The target is a helix-turn-helix protein from Pasteurellaceae.

Target sequence: MKLKDRLRASFDAKLLKIVEVSEIAGISYSTLQNYLRGVREPSVEILIKFSIHLGINLNWLLTGQGEMFIGGTPESPLTQKEQTLLEDYRESNEQGKEAIEKTASALAGKATFQQRSRTTMHIGNVEQQNHIESLVGDLVFKKGK

Starting binder: SNMARRVIVQLVYAATSGRLSPEQRAAAIRYTKGLIRRLEAQGGRASPADRRLLRLARRALIILRRYQ

Co-folded model of the target and the binder:
């Protein structure tokens, strides 16, 4: 079994199409096709992306020895809710993806803003007014969202 | 359901790892086909989760057949 065959098996084990691997790992579709055809072998930089973003065990990928994935399972360490959210995102069109990204960023920034109240000081009402102006910077600005 | 999704993931993982006997692979294919039929029978009433599961199961069936 060649490296290209083990690479395809790892994508299949995660039930991923090449375009989805491209999105997850940040590797162009055409480059992935070249690896799967055996036209080129992955560089060290690409192998690192497979390990970090897909959890592929590089010892297994290069030698065929050991488990296919770090941790012995194709499943991500993500919670079930996180996994469902990612699946919904991947299956959305570009408009839907953008809406999901904006909503998640806005809500996360809202929670982050509430936690991070600027530490400059509690100097009364002037600070609150300036505070509102920086809200815009994150959502652009900082409040609970 | 969450159980069906986990079963599908494990069957595909076993197949791609060369861990299924011919009999086990045939059983995996029968299970996956049965799941697909049940999900298809829901038609337009399928929940979003069941629609995702149907797509996943169809992809899994293609993969299970590839690793004969």
């Amino acid at each position: 079994m060649k490296l290209k065959d083990r690479l395809r098996a790892s994508f299949d084990a995660k039930l991923l199409k090449i375009v989805e691997v491209s999105e997850i790992a940040g590797i162009s579709y055409s480059t992935l096709q070249n690896y799967l055809r055996g036209v080129r072998e992955p560089s060290v930089e690409i192998l690192i992306k497979f390990s970090i973003h897909l959890g592929i065990n590089l010892n297994w990928l290069l030698t065929g020895q050991g488990e296919m994935f770090i941790g012995g399972t194709p499943e991500s360490p993500l919670t079930q809710k996180e996994q469902t959210l990612l699946e919904d995102y991947r299956e959305s069109n570009e408009q839907g993806k953008e809406a999901i990204e904006k909503t998640a960023s806005a809500l996360a920034g809202k929670a982050t803003f509430q936690q991070r109240s600027r530490t400059t000081m509690h100097i009364g009402n002037v600070e609150q007014q300036n505070h509102i102006e920086s809200l815009v910077g994150d959502l652009v600005f900082k409040k609970g969202k | 359901s969450n159980m069906a999704r986990r079963v599908i993931v494990q069957l595909v993982y076993a197949a791609t790892s060369g861990r299924l006997s011919p009999e086990q692979r045939a059983a995996a294919i029968r299970y996956t086909k049965g799941l697909i039929r049940r999900l298809e029978a829901q038609g337009g009433r399928a929940s979003p989760a069941d629609r995702r599961l149907l797509r996943l199961a169809r992809r899994a069936l293609i993969i299970l057949r590839r690793y004969q």

Every structure and every effect on binding here is computed, a judgement of a predicted interface rather than a measurement.

Binder Tyr13 rests against target Met68, Phe69 and Gly72 through Pro74, and binder Thr16 against target Ala9, Asp12 and Ala13. Relative to the starting baseline, would p.Tyr13Arg with p.Thr16Ala be expected to raise or lower binding?

Prediction: Lower it sharply. No reliable complex emerges. Losing the ring and shortening the threonine probably remove packing, though their effects cannot be separated.

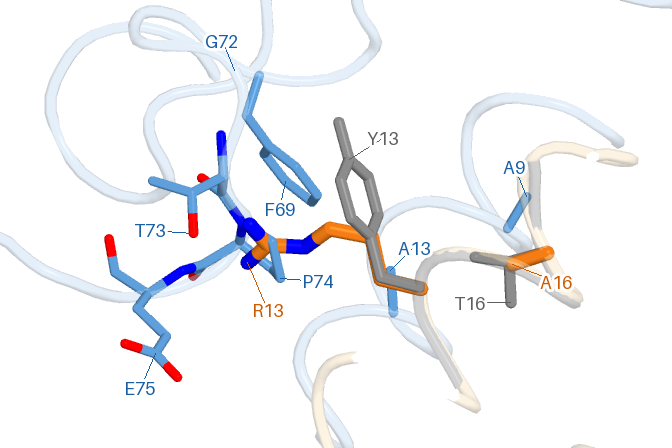
Replacements p.Tyr13Arg and p.Thr16Ala near target Ala9, Ala13 and Phe69, with old side chains gray, new ones orange and target residues blue. The close-ups each come from a single predicted structure, whose polar contacts are dashed; some don't hold up in repeat predictions, and the text doesn't count them.

Binder Val12 touches target Ala13 and Leu15, while binder Ile63 touches target Asp12 and Leu15. Does p.Val12Trp with p.Ile63Arg help, hurt or make no difference?

Prediction: It hurts badly, and the binder cannot be placed with confidence. Extra bulk or charge may fit poorly around target Leu15.

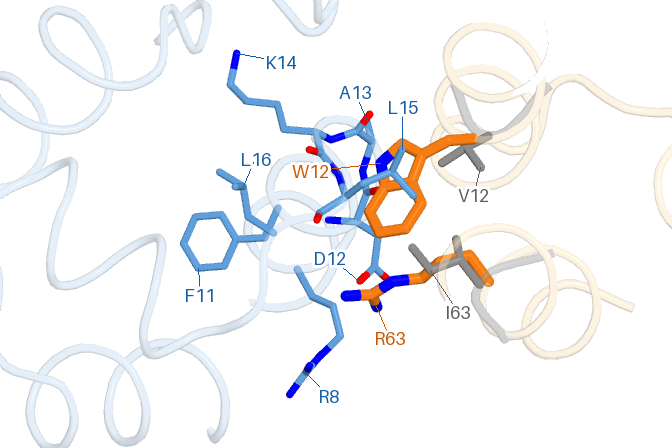
Replacements p.Val12Trp and p.Ile63Arg beside target Asp12, Ala13 and Leu15.

Binder Leu11 has no consistent target contact. Does p.Leu11Glu leave binding intact?

Prediction: Yes, and it improves it, making this mutant the baseline. The binder shifts, and its Tyr13 trades contact with target Gly72 for a hydrogen bond to target Glu67. The new glutamate only grazes target Arg90, so charge attraction is a tentative explanation.

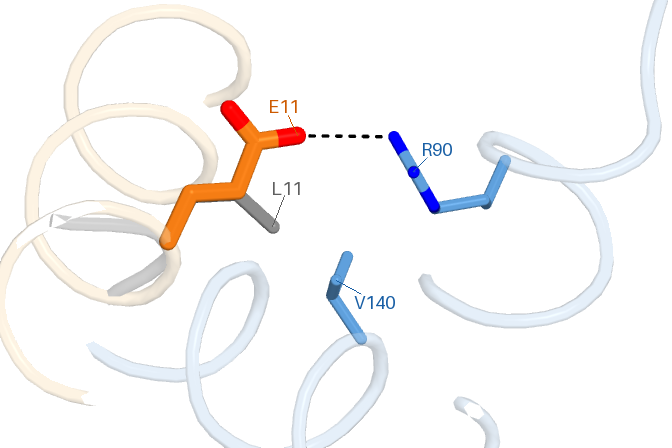
Replacement p.Leu11Glu with target Arg90 and Val140.

Binder Ala60, in the third helix, just brushes target Leu15. How would you describe the impact of p.Ala60Leu?

Prediction: Strongly negative, most likely. The leucine finds no lasting partner, and in the shifted complex binder Leu56 leaves target Leu15 and binder Tyr13 leaves target Thr73. A small residue may let this helix sit close.

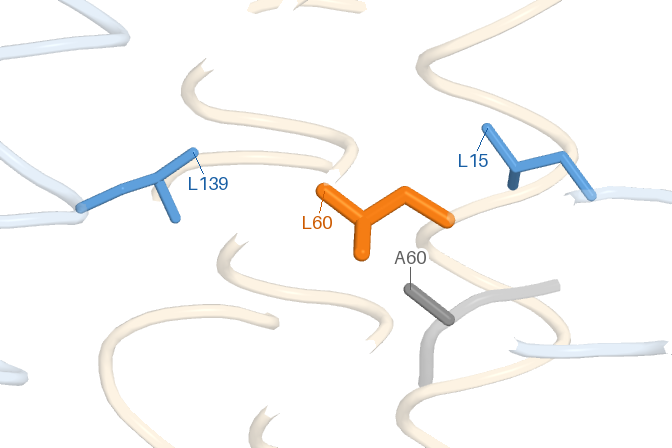
Replacement p.Ala60Leu with target Leu15 and Leu139.

Binder Tyr13 hydrogen-bonds to target Glu67 and lies against the loop beyond it. Binder Tyr67 touches target Ala9 and hydrogen-bonds to target Asp12. Would p.Tyr13Glu with p.Tyr67Phe raise or lower binding?

Prediction: Lower it greatly, leaving no dependable pose. Glutamate may be repelled by target Glu67, and phenylalanine lacks the hydrogen-bonding hydroxyl. Either could matter.

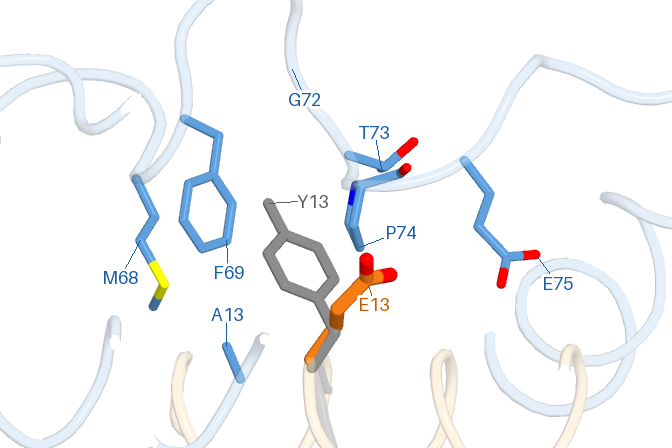
Replacement p.Tyr13Glu near target Met68, Phe69 and Pro74.

The same binder tyrosines meet the target's Glu67 loop and Asp12, respectively. Is p.Tyr13Ala with p.Tyr67Phe helpful, harmful or neutral?

Prediction: Very harmful, again without a trustworthy complex. Alanine adds no charge, so lost ring packing, the missing hydroxyl or both explain these two mutants better than repulsion alone.

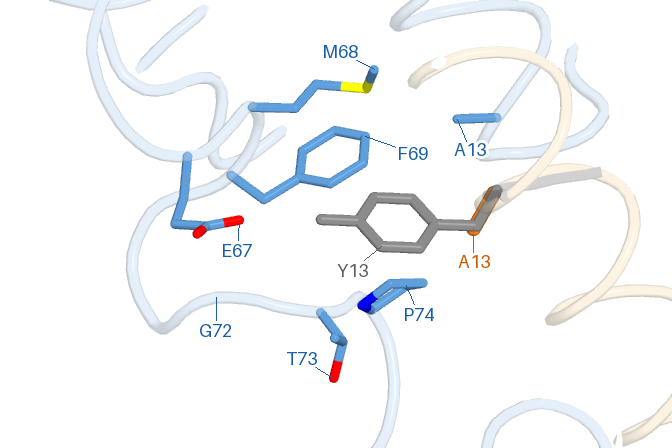
Replacement p.Tyr13Ala near target Glu67, Met68 and Phe69.

Binder Ser21 sits in a loop without a regular target partner. Does p.Ser21Thr leave binding intact?

Prediction: Yes, essentially untouched, and the baseline stays. The pose moves, but threonine also makes no lasting contact, which probably explains the tolerance.

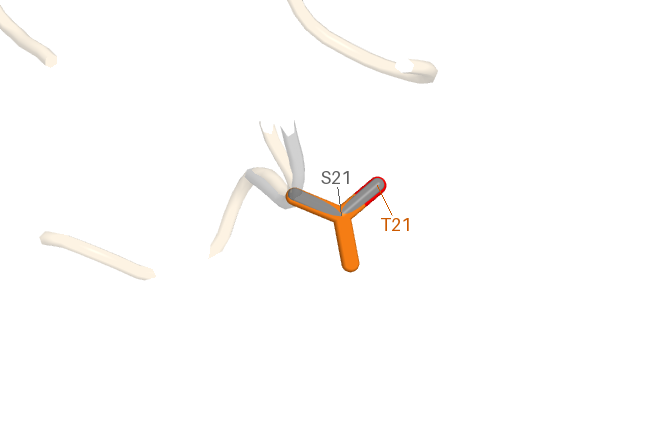
Replacement p.Ser21Thr, with no target residue near enough to draw.

Binder Arg6 touches target Glu75. Binder Arg59 lies against target Leu15 and Lys17, hydrogen-bonds to that leucine's backbone and forms a salt bridge with target Glu20. What is the impact of p.Arg6Lys with p.Arg59Pro?

Prediction: Most likely very negative, with no credible docking. Proline cannot reproduce the arginine's polar contacts and may disrupt the third helix, although the lysine could contribute too.

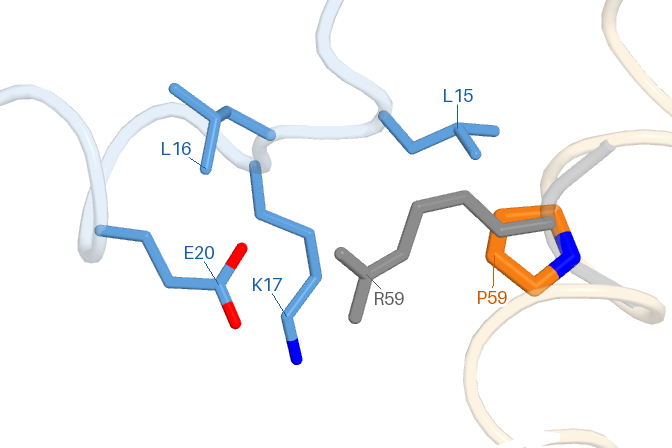
Replacement p.Arg59Pro beside target Leu15, Lys17 and Glu20.

Binder Ile63 nestles against target Asp12 and Leu15. Would p.Ile63His be expected to raise or lower binding?

Prediction: Lower it steeply, leaving the binder's placement uncertain. This spot seems to prefer a branched hydrophobic side chain to a polar one, which also fits the earlier mutant carrying arginine here.

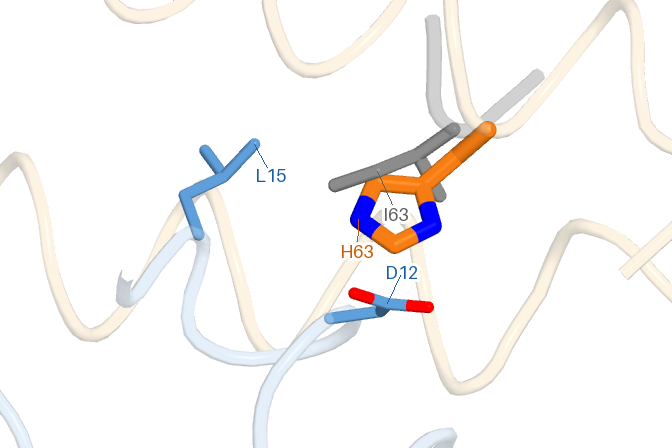
Replacement p.Ile63His beside target Asp12 and Leu15.

Binder Ser21 has no steady partner, and binder Tyr31 skims target Tyr89. How would you rate p.Ser21Arg with p.Tyr31Ile: helps, hurts or neutral?

Prediction: Hurts. In the shifted pose, the arginine grazes target Glu91, binder Ile31 and Ala27 meet target Tyr89, and binder Gln10 meets target Leu78. These added contacts do not explain the decline.

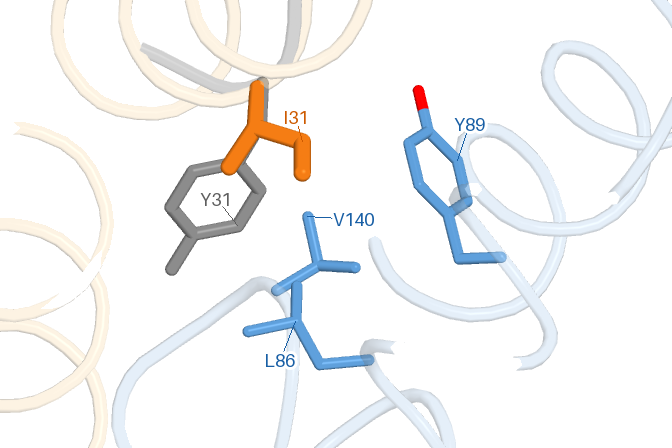
Replacement p.Tyr31Ile with target Leu86, Tyr89 and Val140.

Binder Ala4 makes no persistent target contact, while binder Tyr67 touches target Ala9 and hydrogen-bonds to target Asp12. Does p.Ala4Ser with p.Tyr67Phe leave binding intact?

Prediction: No, it impairs binding severely, and no convincing complex forms. Every mutant carrying p.Tyr67Phe shares this result, suggesting that the hydroxyl matters, but each has a second replacement. Here serine might weaken the first helix.

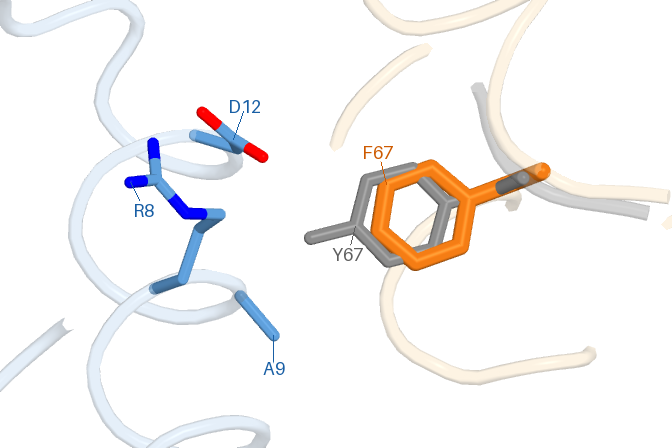
Replacement p.Tyr67Phe near target Arg8, Ala9 and Asp12.

Binder Val9 touches target Glu75, and binder Arg38 forms a salt bridge with target Glu101. How would you describe the impact of p.Val9Phe with p.Arg38Gln?

Prediction: Strongly positive, most likely, and both replacements join the baseline. The phenylalanine reaches target Lys14, Leu15, Pro74 and Glu75, while the glutamine hydrogen-bonds to the backbone of target Glu101. As the pose adjusts, binder Arg5, Arg6 and Ile8 gain contacts with target Glu75, Pro77 and Leu15, respectively, and binder Tyr13 leaves target Pro74. The ring plausibly fills space between two target segments, but neither replacement is tested alone.

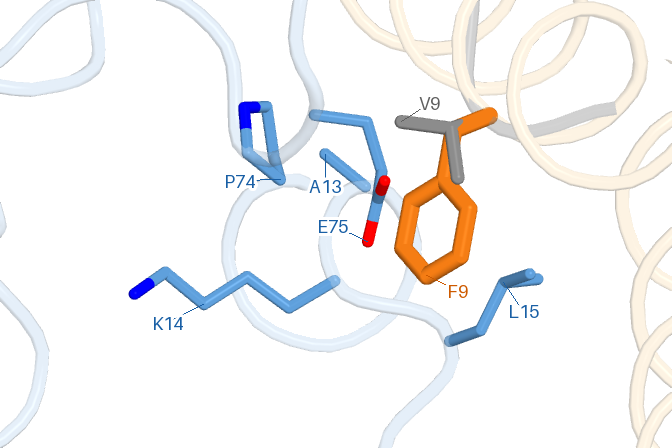
Replacement p.Val9Phe among target Lys14, Leu15, Pro74 and Glu75.

Binder Arg6 now lies along target Ser76 and Leu78, hydrogen-bonds to the backbone of target Pro77 and pairs with target Glu82. Would p.Arg6Ile raise or lower binding relative to the baseline?

Prediction: Lower it substantially. The isoleucine meets target Leu86 as the binder moves. Binder Arg5 gains target Leu135 and Asp138, but binder Met3 loses target Glu82, Asp138 and Leu139. The new contacts apparently cannot replace arginine's reach and polar bonds.

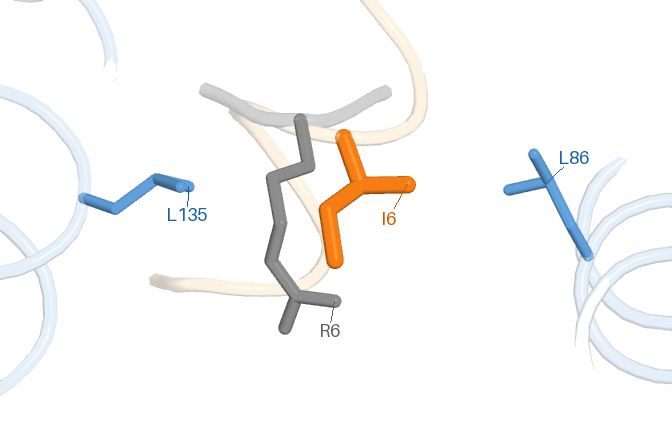
Replacement p.Arg6Ile with target Leu86 and Leu135.

Binder Val7 sits against target Leu78 and Leu86. Binder Arg30 touches target Lys97 and forms salt bridges with target Glu94 and Glu101. Does p.Val7Lys with p.Arg30Glu help, hurt or do neither?

Prediction: It hurts. Neither new side chain holds a target contact, and binder Met3 loses its packing as the pose shifts. Lysine probably suits the leucines poorly, and glutamate may be repelled by the acidic pair.

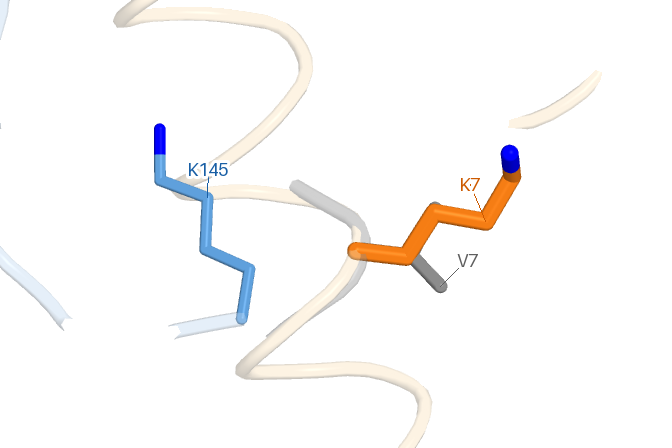
Replacement p.Val7Lys with target Lys145.

With binder Val7 resting on target Leu78 and Leu86, does p.Val7Arg alone leave binding intact?

Prediction: No, it impairs binding. The arginine finds no stable partner, the binder shifts and its Met3 again disengages. This hydrophobic patch appears to favor compact valine over long, charged side chains.

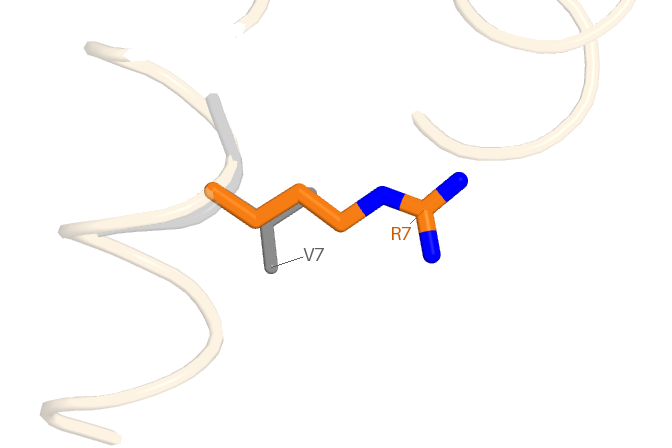
Replacement p.Val7Arg, with no target residue close enough to show.

Binder Tyr31 now leans on target Tyr89, and binder Leu35 lightly touches target Phe141. What impact would p.Tyr31Trp with p.Leu35Trp have?

Prediction: Negative, most likely. Binder Trp31 meets target Leu86 and Leu139, while binder Trp35 has no regular partner. Despite some new packing elsewhere, binder Arg6 and Gln10 lose hydrogen bonds to target Pro77 and Gln83, and binder Ile8 leaves target Leu15. The larger rings may disturb the first helix's fit.

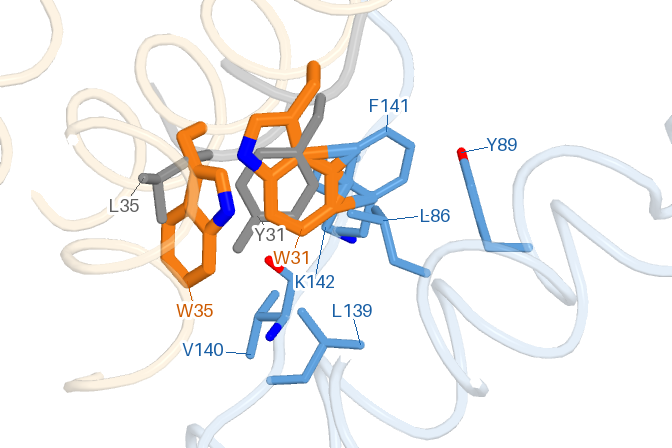
Replacements p.Tyr31Trp and p.Leu35Trp near target Leu86, Tyr89, Leu139 and Phe141.

The best design overall carries p.Val9Phe, p.Leu11Glu and p.Arg38Gln. Its interface is confidently modelled, and its predicted binding is far better than the starting binder's.

Final binder: SNMARRVIFQEVYAATSGRLSPEQRAAAIRYTKGLIRQLEAQGGRASPADRRLLRLARRALIILRRYQ

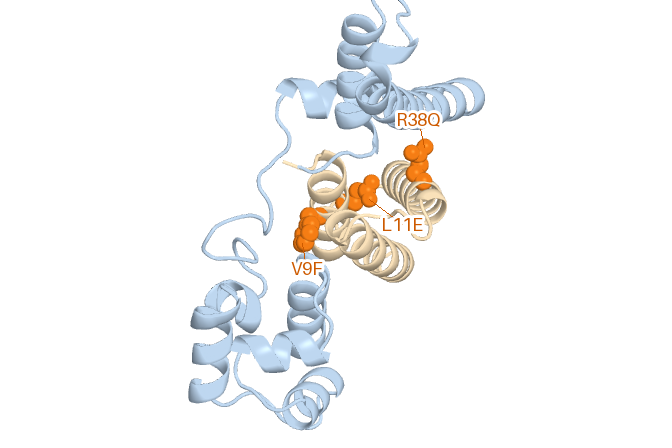
The whole complex, with the target pale blue, the binder pale orange and the side chains of p.Val9Phe, p.Leu11Glu and p.Arg38Gln as orange spheres.

The predictions favor a binder with compact hydrophobic residues where the fit is close: Val7 on target Leu78 and Leu86, Ile63 beside target Asp12, and a small Ala60. They also favor complementary charges, with binder Arg6 opposite target Glu82 and binder Glu11 opposite target Arg90, both salt bridges in the final model.

Evidence from paired replacements is less specific. It supports aromatic binder residues Phe9 and Tyr13 along the target's Met68 to Glu75 loop, and modest binder Val12 and Thr16 around target Ala13. It also supports keeping the polar links from binder Arg30 and Gln38 to target Glu101, binder Arg59 to target Glu20, and binder Tyr67 to target Asp12.

The predictions argue against positive charge at binder position 7, polar side chains at 63, bulk at 60 and giving up the arginine at 6. More tentatively, they discourage proline in the third helix and tryptophans at 12, 31 and 35.